The target was the cell division protein SepF from Synechococcales: MRKLYGTGLEVVLVSPRRFQEAQKAVVAVREQKVVVLQAQQMEPDLAQRTIDFVAGGVQAIEGQAERLDATTFLFAPALVQISQLKAQPE

The starting antibody Fv, with its heavy chain (HC) and light chain (LC) each numbered sequentially: VH: EVQLQQSGVELVRAGSSVKMSCKASGYTFSKYAMNWVKQRPGQGLEWIGYNYPPVDFTTYNEKFKGKTTLTVDKSSNTAYMQLRSLTSEDSAVYFCARGLDEDEFTLLEYWGQGTTLTVSS VL: DIQMTQIPSSLSASLGDRVSISCRASQDIRDDLNWYQQKPDGTIKLLIYFASNLHSGVPSRFSGSGSGTDYSLTISNLEQEDIATYFCQQDYGPTPTFGGGTKLEIK

In silico complex, binder last:
Amino acid sequence: MRKLYGTGLEVVLVSPRRFQEAQKAVVAVREQKVVVLQAQQMEPDLAQRTIDFVAGGVQAIEGQAERLDATTFLFAPALVQISQLKAQPE
Amino acid sequence: EVQLQQSGVELVRAGSSVKMSCKASGYTFSKYAMNWVKQRPGQGLEWIGYNYPPVDFTTYNEKFKGKTTLTVDKSSNTAYMQLRSLTSEDSAVYFCARGLDEDEFTLLEYWGQGTTLTVSS
Amino acid sequence: DIQMTQIPSSLSASLGDRVSISCRASQDIRDDLNWYQQKPDGTIKLLIYFASNLHSGVPSRFSGSGSGTDYSLTISNLEQEDIATYFCQQDYGPTPTFGGGTKLEIK
């Protein structure tokens, strides 16, 4: 059980139009925040490279990545538990 | 006044390693990405990578992964670049360069004077 | 990586001239294009960022224009201190890349 008083879990929403705007997503996960990355404003090829960059940076600290939809990803540090409720096989 | 003071000329033998420094002053070192750029004689500029000191986050141009290690010492406001397994292809001038602000890491606003590296066989 | 093609590779002009340097990207870079000046002593300065924004302290005779894949740097009323090599840089993709440079000399 981590110490809870005096600390809070922060969720950061990042909706980049450029690759450079997404670099802060990696920084945020390394600061132990949860990031929702919404890449719908980016061209498909750049969006994929951006998602791969963030996922790689998150994996380097043993973090987690979950696709929420075609252009939306959740990134979290290792200690955050991600659960899918009412999941349906696709 | 922002200044980036780089270490002096290096003459080293092939196969060895070198570590060069970039001492920063005139701004809050821990808030900005520090980039490194290579310039070979008669060649253009190649971006090597950066370190972002707030979280010691480092990223590299894929071409330079395995060749370089970028580090910082926040207590001395100094960035370092180590090059290993040196060959004549590594002979170049190397610049450190600070990103424009906390959001633009690779828009290079301030540059050091360059460190000339010569690798001899 | 996004390839940057810079033309000309060298340029000779007279004091007071207006010169332009071209930079073409291998894909649309959405104005993420910067210009740098390298003086003969090797020192480098930022001139222009985001294609057309003049960096603080840069003389107004420097200007940038273009969009998409095609960008240019224009120097009006050329002065002796403008002797330098000029580089463009795209900052759109994950790996920033530079043009090959344009060496400017005064006749």
């Amino acid at each position: 059980m981590r110490k809870l008083y005096g600390t809070g879990l922060e969720v950061v929403l990042v909706s980049p139009r450029r690759f450079q705007e997404a670099q802060k997503a990696v920084v945020a996960v390394r600061e132990q925040k949860v990031v929702v990355l919404q890449a719908q404003q980016m061209e498909p090829d750049l969006a994929q490279r951006t998602i791969d960059f963030v996922a790689g940076g998150v994996q380097a600290i043993e973090g987690q990545a979950e696709r929420l939809d075609a252009t939306t990803f959740l990134f979290a540090p290792a200690l955050v538990q991600i659960s899918q409720l009412k999941a349906q096989p696709e | 006044e922002v200044q980036l003071q780089q270490s002096g000329v290096e003459l080293v033998r092939a196969g060895s390693s070198v570590k060069m420094s970039c001492k920063a002053s005139g701004y809050t070192f821990s808030k900005y990405a520090m980039n490194w750029v290579k310039q070979r004689p008669g060649q253009g500029l190649e971006w090597i990578g950066y370190n972002y000191p707030p979280v010691d986050f480092t990223t590299y141009n894929e071409k330079f992964k395995g060749k370089t290690t970028l580090t910082v010492d926040k207590s001395s406001n100094t960035a370092y670049m180590q090059l290993r397994s040196l060959t004549s292809e590594d002979s170049a001038v190397y610049f450190c360069a600070r990103g424009l602000d906390e959001d633009e890491f690779t828009l290079l606003e301030y540059w050091g004077q360059g460190t000339t590296l010569t690798v001899s066989s | 990586d996004i390839q940057m093609t810079q033309i000309p590779s060298s340029l000779s002009a007279s004091l007071g001239d207006r010169v332009s340097i071209s930079c073409r990207a291998s894909q649309d870079i959405r104005d993420d294009l910067n210009w740098y000046q390298q003086k003969p002593d090797g020192t480098i300065k930022l001139l222009i960022y985001f294609a057309s924004n003049l960096h603080s302290g840069v003389p107004s005779r420097f200007s940038g224009s273009g969009s998409g894949t095609d960008y240019s740097l224009t120097i009006s009323n050329l002065e002796q201190e403008d002797i330098a090599t000029y580089f463009c840089q795209q900052d759109y993709g994950p790996t920033p890349t530079f043009g090959g440079g344009t060496k400017l000399e005064i006749k």

All structures and binding outcomes here were predicted by computer rather than measured.

The first mutant combined HC F105H with LC P94L. HC F105, in CDR-H3, had packed against the target's Q23 and V27, and LC P94, in CDR-L3, against its F19. The pair was predicted to diminish binding sharply. No reliable pose emerged, though a smaller, more polar histidine may have been a poor substitute for the phenyl ring.

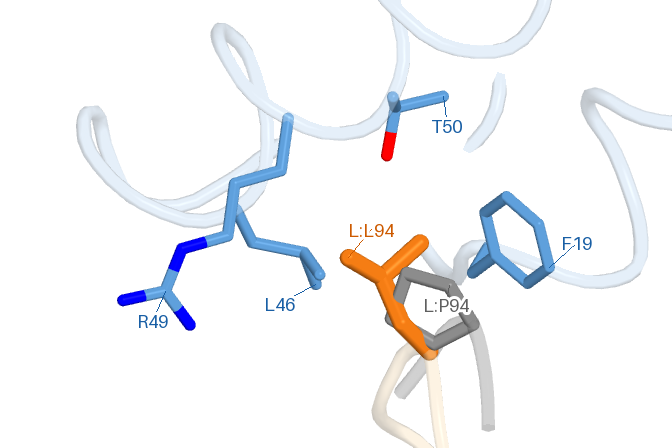
LC P94L near target F19, L46, R49 and T50, with the old side chain gray, the new one orange and target residues blue. Here and below, any dashes link polar atoms that lie close in one sampled model; only those that persist from model to model count as bonds in the text.

Next came HC F57Y and HC E104N. The CDR-H2 phenylalanine had touched target V26, R30 and F53, while the CDR-H3 glutamate formed a salt bridge with target R18. This mutant scored below the parent sequence. The tyrosine lay against target F53 and G57, the asparagine hydrogen-bonded to R18, and LC Y92 gained a backbone hydrogen bond with F19. Those gains apparently did not cover the lost packing and charge pairing.

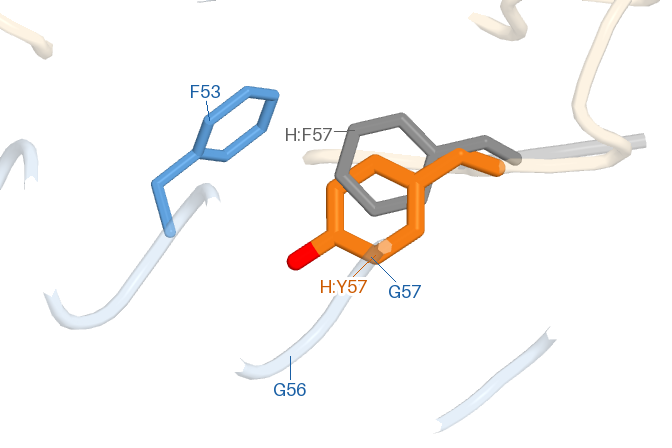
HC F57Y beside target F53, G56 and G57, with the old binder laid onto the new pose.

HC F57Y was then paired with LC P94L, changing the ring on target V26, R30 and F53 and the proline on target F19. Together they were expected to reduce affinity. The leucine reached both F19 and R49, but the tyrosine retained only F53, so a thinner CDR-H2 contact may have outweighed the leucine's longer reach.

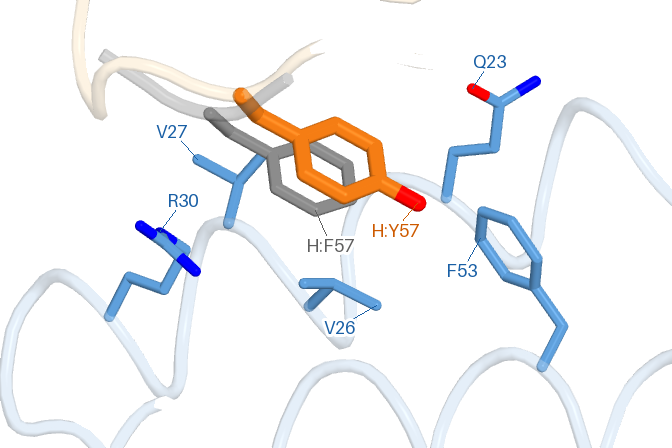
HC F57Y with target Q23, V26, V27, R30 and F53.

HC E104S with LC P94F replaced the salt-bridge partner of target R18 and the proline against target F19. The model predicted much weaker binding and could not place the antibody with confidence. Swapping a compact, backbone-constraining proline for a bulky ring could have disturbed CDR-L3, but the two mutations were not separated.

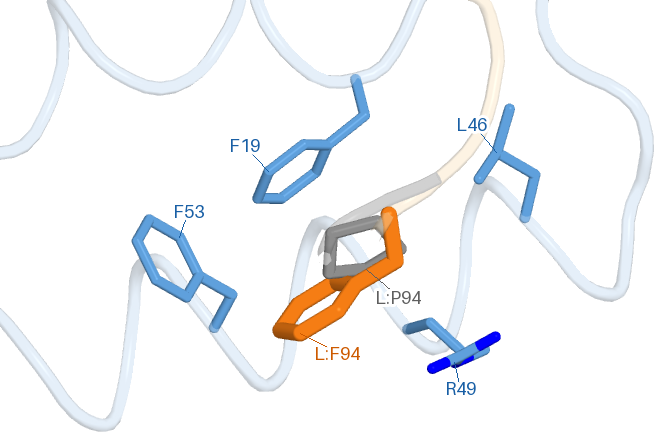
LC P94F among target F19, L46, R49 and F53.

Another mutant carried HC Y52Q and HC D103Q. The CDR-H2 tyrosine had rested on target V27, and the CDR-H3 aspartate only grazed target Q20 and K24. It scored far below the parent sequence. With no dependable pose, the cause was unclear, although both an aromatic contact and a negative charge near a lysine had been removed.

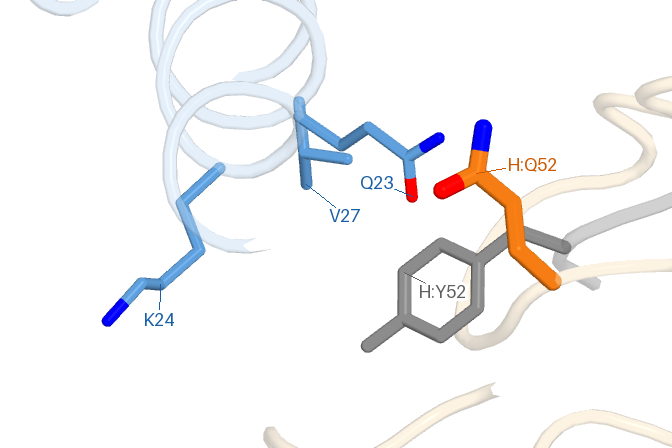
HC Y52Q near target Q23, K24 and V27.

HC Y50P and HC Y52N changed two CDR-H2 tyrosines, the first packed against and hydrogen-bonded to target Q23, the second lying on target V27. A steep drop in affinity was expected, and the complex was too uncertain to interpret. Proline has no backbone NH and may have distorted the strand leading into the loop.

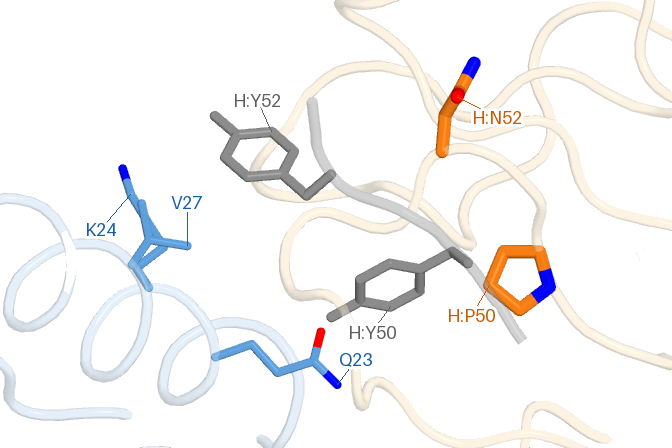
HC Y50P and HC Y52N with target Q23, K24 and V27.

In CDR-L3, LC D91Y was combined with LC Y92L. The aspartate had packed on target Q20 and hydrogen-bonded to it through its backbone, while the tyrosine lay on target L46. These mutations were predicted to weaken binding greatly. The new tyrosine sat against target R18, which LC F50 no longer touched, and the leucine only brushed target R17 through Q20. CDR-H2 picked up some contacts, but probably too little to replace CDR-L3's hold on Q20 and L46.

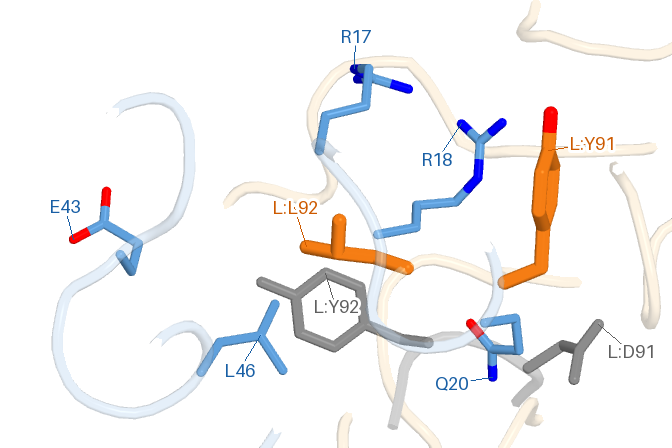
LC D91Y and LC Y92L with target R17, R18, Q20, E43 and L46.

HC Y52M and LC D91R altered the tyrosine on target V27 and the aspartate on target Q20. This mutant also scored well below the parent sequence and yielded no trustworthy pose. A long, positive side chain close to target R18 was one plausible liability.

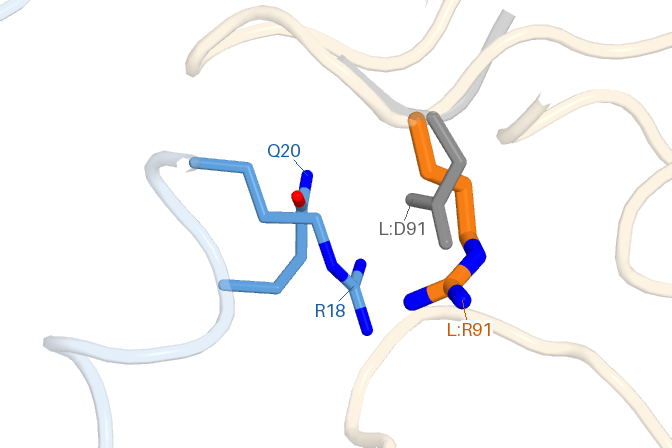
LC D91R near target R18 and Q20.

HC F57Y returned alongside LC R30M. The phenylalanine had contacted target V26, R30 and F53, and the CDR-L1 arginine had paired with target E43. Predicted binding was greatly diminished, with no settled placement. Methionine cannot form that salt bridge, which may explain why the drop exceeded those of the earlier HC F57Y mutants.

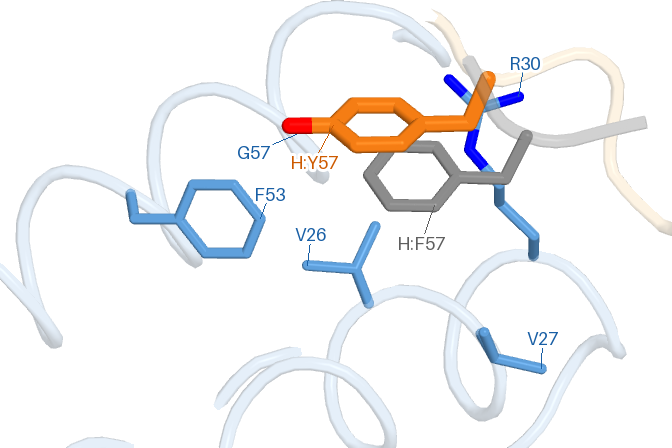
HC F57Y with target V26, V27, R30, F53 and G57.

HC Y52N and HC E104S were then put together, replacing the ring on target V27 and the charge paired with target R18. The combination was predicted to boost binding and became the parent sequence. The asparagine hydrogen-bonded to target Q23 and the serine to R18. HC Y50 lost its hydrogen bond to Q23, HC E102 gained one through its backbone, and HC V55 moved from target V27 and R30 to Q23 and V26. Smaller polar side chains seemingly let the loops settle differently. Both mutations had appeared in much lower-scoring mutants, pointing either to their earlier partners or to a need for each other.

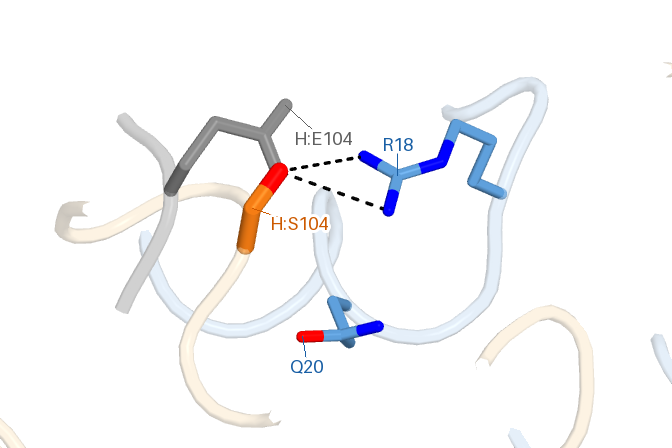
HC E104S with target R18 and Q20.

On that background came HC T106L and LC D32Q. The CDR-H3 threonine had hydrogen-bonded to target Q20 through both backbone and side chain, and the CDR-L1 aspartate had packed and formed a salt bridge with target R18. The mutant scored above the parent sequence, so both mutations were carried forward. The leucine kept the backbone bond and packed against Q20, and the glutamine still lay against R18, though LC D91 also lost a salt bridge to that arginine. Closer packing may have mattered more here than charge pairing.

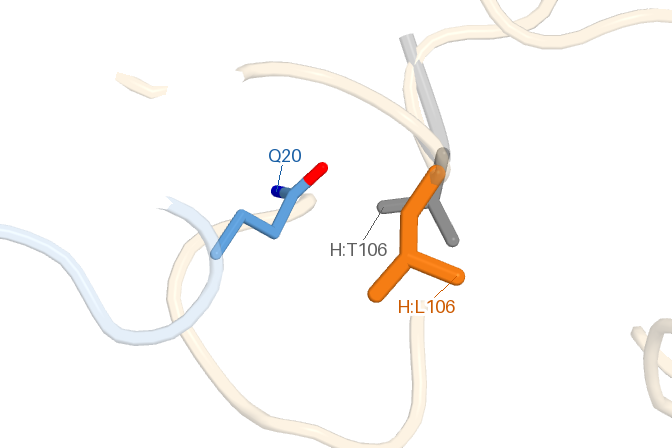
HC T106L beside target Q20.

HC V55I was next tested with HC F57Y. By now the valine touched target Q23 and V26, and the phenylalanine target F53 and G57. The pair was expected to enhance affinity and joined the parent sequence. The isoleucine extended its contacts to F53, while the tyrosine kept its packing and hydrogen-bonded to the backbone of F53 and G57. Those bonds had not appeared in earlier HC F57Y mutants, suggesting that the hydroxyl helped only once the loop was suitably placed.

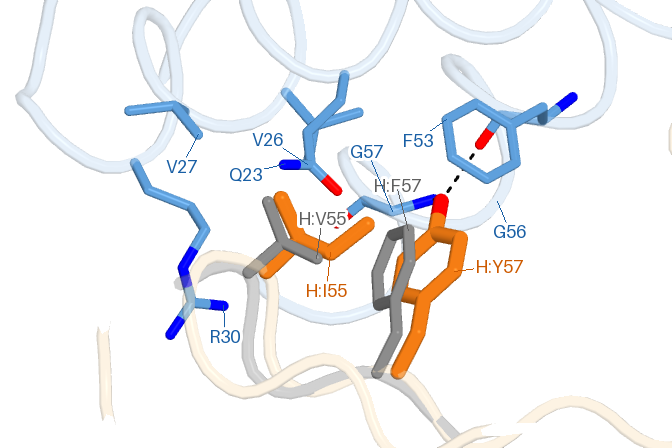
HC V55I and HC F57Y with target Q23, V26, F53 and G57.

HC Y57L and HC S104I replaced the tyrosine bonded to target F53 and G57 and the serine bonded to target R18. They were predicted to weaken binding substantially. The leucine touched only F53, and the isoleucine merely skimmed target Q20. HC E102 and HC D103 also lost contacts, although LC Q32 and LC Y92 gained some with R18. Neither new side chain could hydrogen-bond, which probably loosened both HC loops.

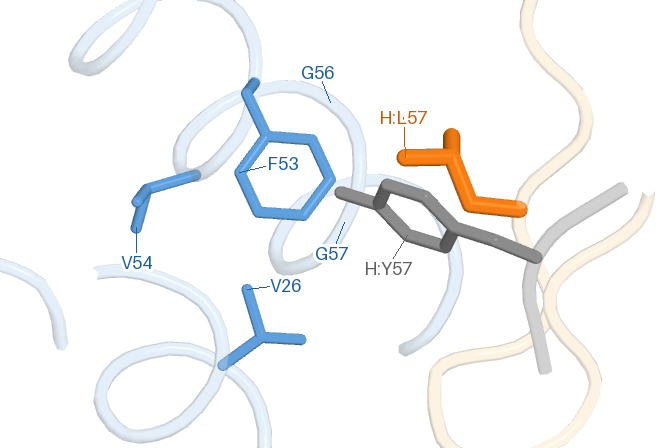
HC Y57L with target V26, F53, V54, G56 and G57.

HC I55Y with HC S104L changed the isoleucine on target Q23, V26 and F53 and the serine on target R18. A large reduction in affinity was expected. The pose shifted, leaving the tyrosine on target K24 and V27 and the leucine hardly touching R18 and E21. HC Y50 gained hydrogen bonds, but HC N52 lost its bond to Q23 and HC Y57 left F53. The ring may have been too bulky for the isoleucine's spot, and CDR-H3 had again lost a polar contact.

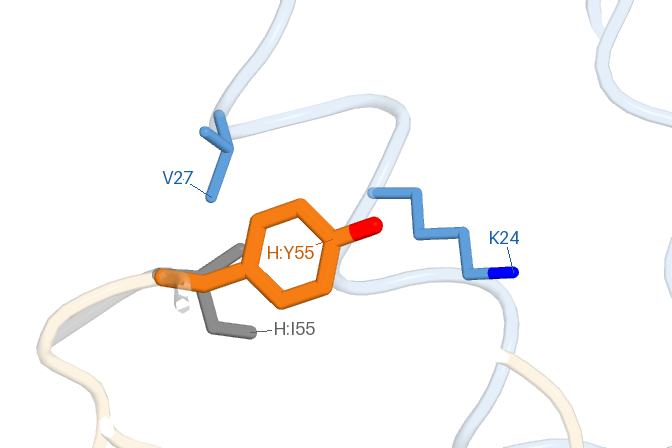
HC I55Y near target K24 and V27, with the old binder laid onto the new pose.

HC I55V was combined with HC F105T. The isoleucine had touched target Q23, V26 and F53, while the phenylalanine packed on Q20, Q23 and F53 and hydrogen-bonded to Q20 through its backbone. This mutant scored far below the parent sequence and gave no credible pose. Since valine had been tolerated earlier, losing the aromatic ring was the likelier cause.

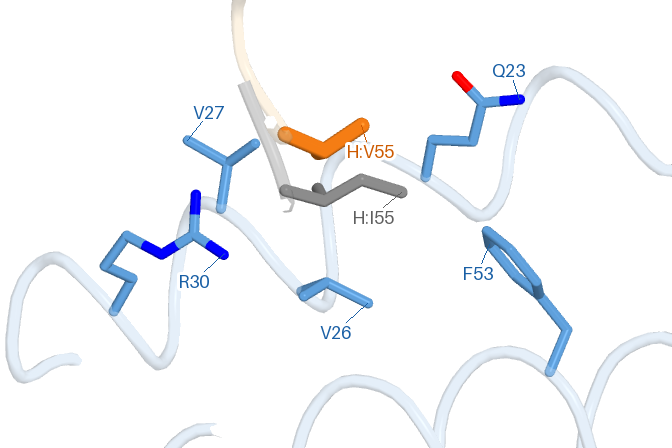
HC I55V with target Q23, V26, V27, R30 and F53.

The best design carried HC Y52N, V55I, F57Y, E104S and T106L plus LC D32Q, and was predicted to bind far more strongly than the starting Fv, with a confidently modelled interface: VH: EVQLQQSGVELVRAGSSVKMSCKASGYTFSKYAMNWVKQRPGQGLEWIGYNNPPIDYTTYNEKFKGKTTLTVDKSSNTAYMQLRSLTSEDSAVYFCARGLDEDSFLLLEYWGQGTTLTVSS VL: DIQMTQIPSSLSASLGDRVSISCRASQDIRDQLNWYQQKPDGTIKLLIYFASNLHSGVPSRFSGSGSGTDYSLTISNLEQEDIATYFCQQDYGPTPTFGGGTKLEIK

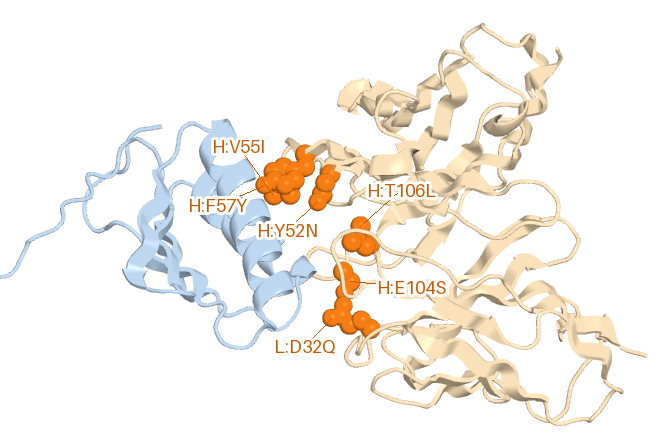
The final complex, with the target pale blue, the binder pale orange and side chains that differ from the start as orange spheres.

Because every mutant changed two residues, the preferences at single positions remained inferences. The predictions favored a binder centered on target R18, Q20, Q23 and F53. Q20 took backbone hydrogen bonds from HC F105, HC L106 and LC D91. Q23 suited a small amide at HC 52, and F53 was covered by a branched aliphatic residue at HC 55, an aromatic ring at HC 105 and a tyrosine at HC 57 that also bonded to the target backbone. R18 needed no salt bridge, pairing instead with a small polar residue at HC 104 and packing from LC Q32 and LC F50. Around these, LC R30 complemented target E43, HC D103 complemented K24, and LC Y92 and LC P94 covered L46 and F19.

The predictions argued against hydrophobic residues at HC 104, bulky ones at HC 55, LC 91 or LC 94, proline at HC 50, and giving up the rings at HC 57 and HC 105 or the charges at LC 30 and HC 103.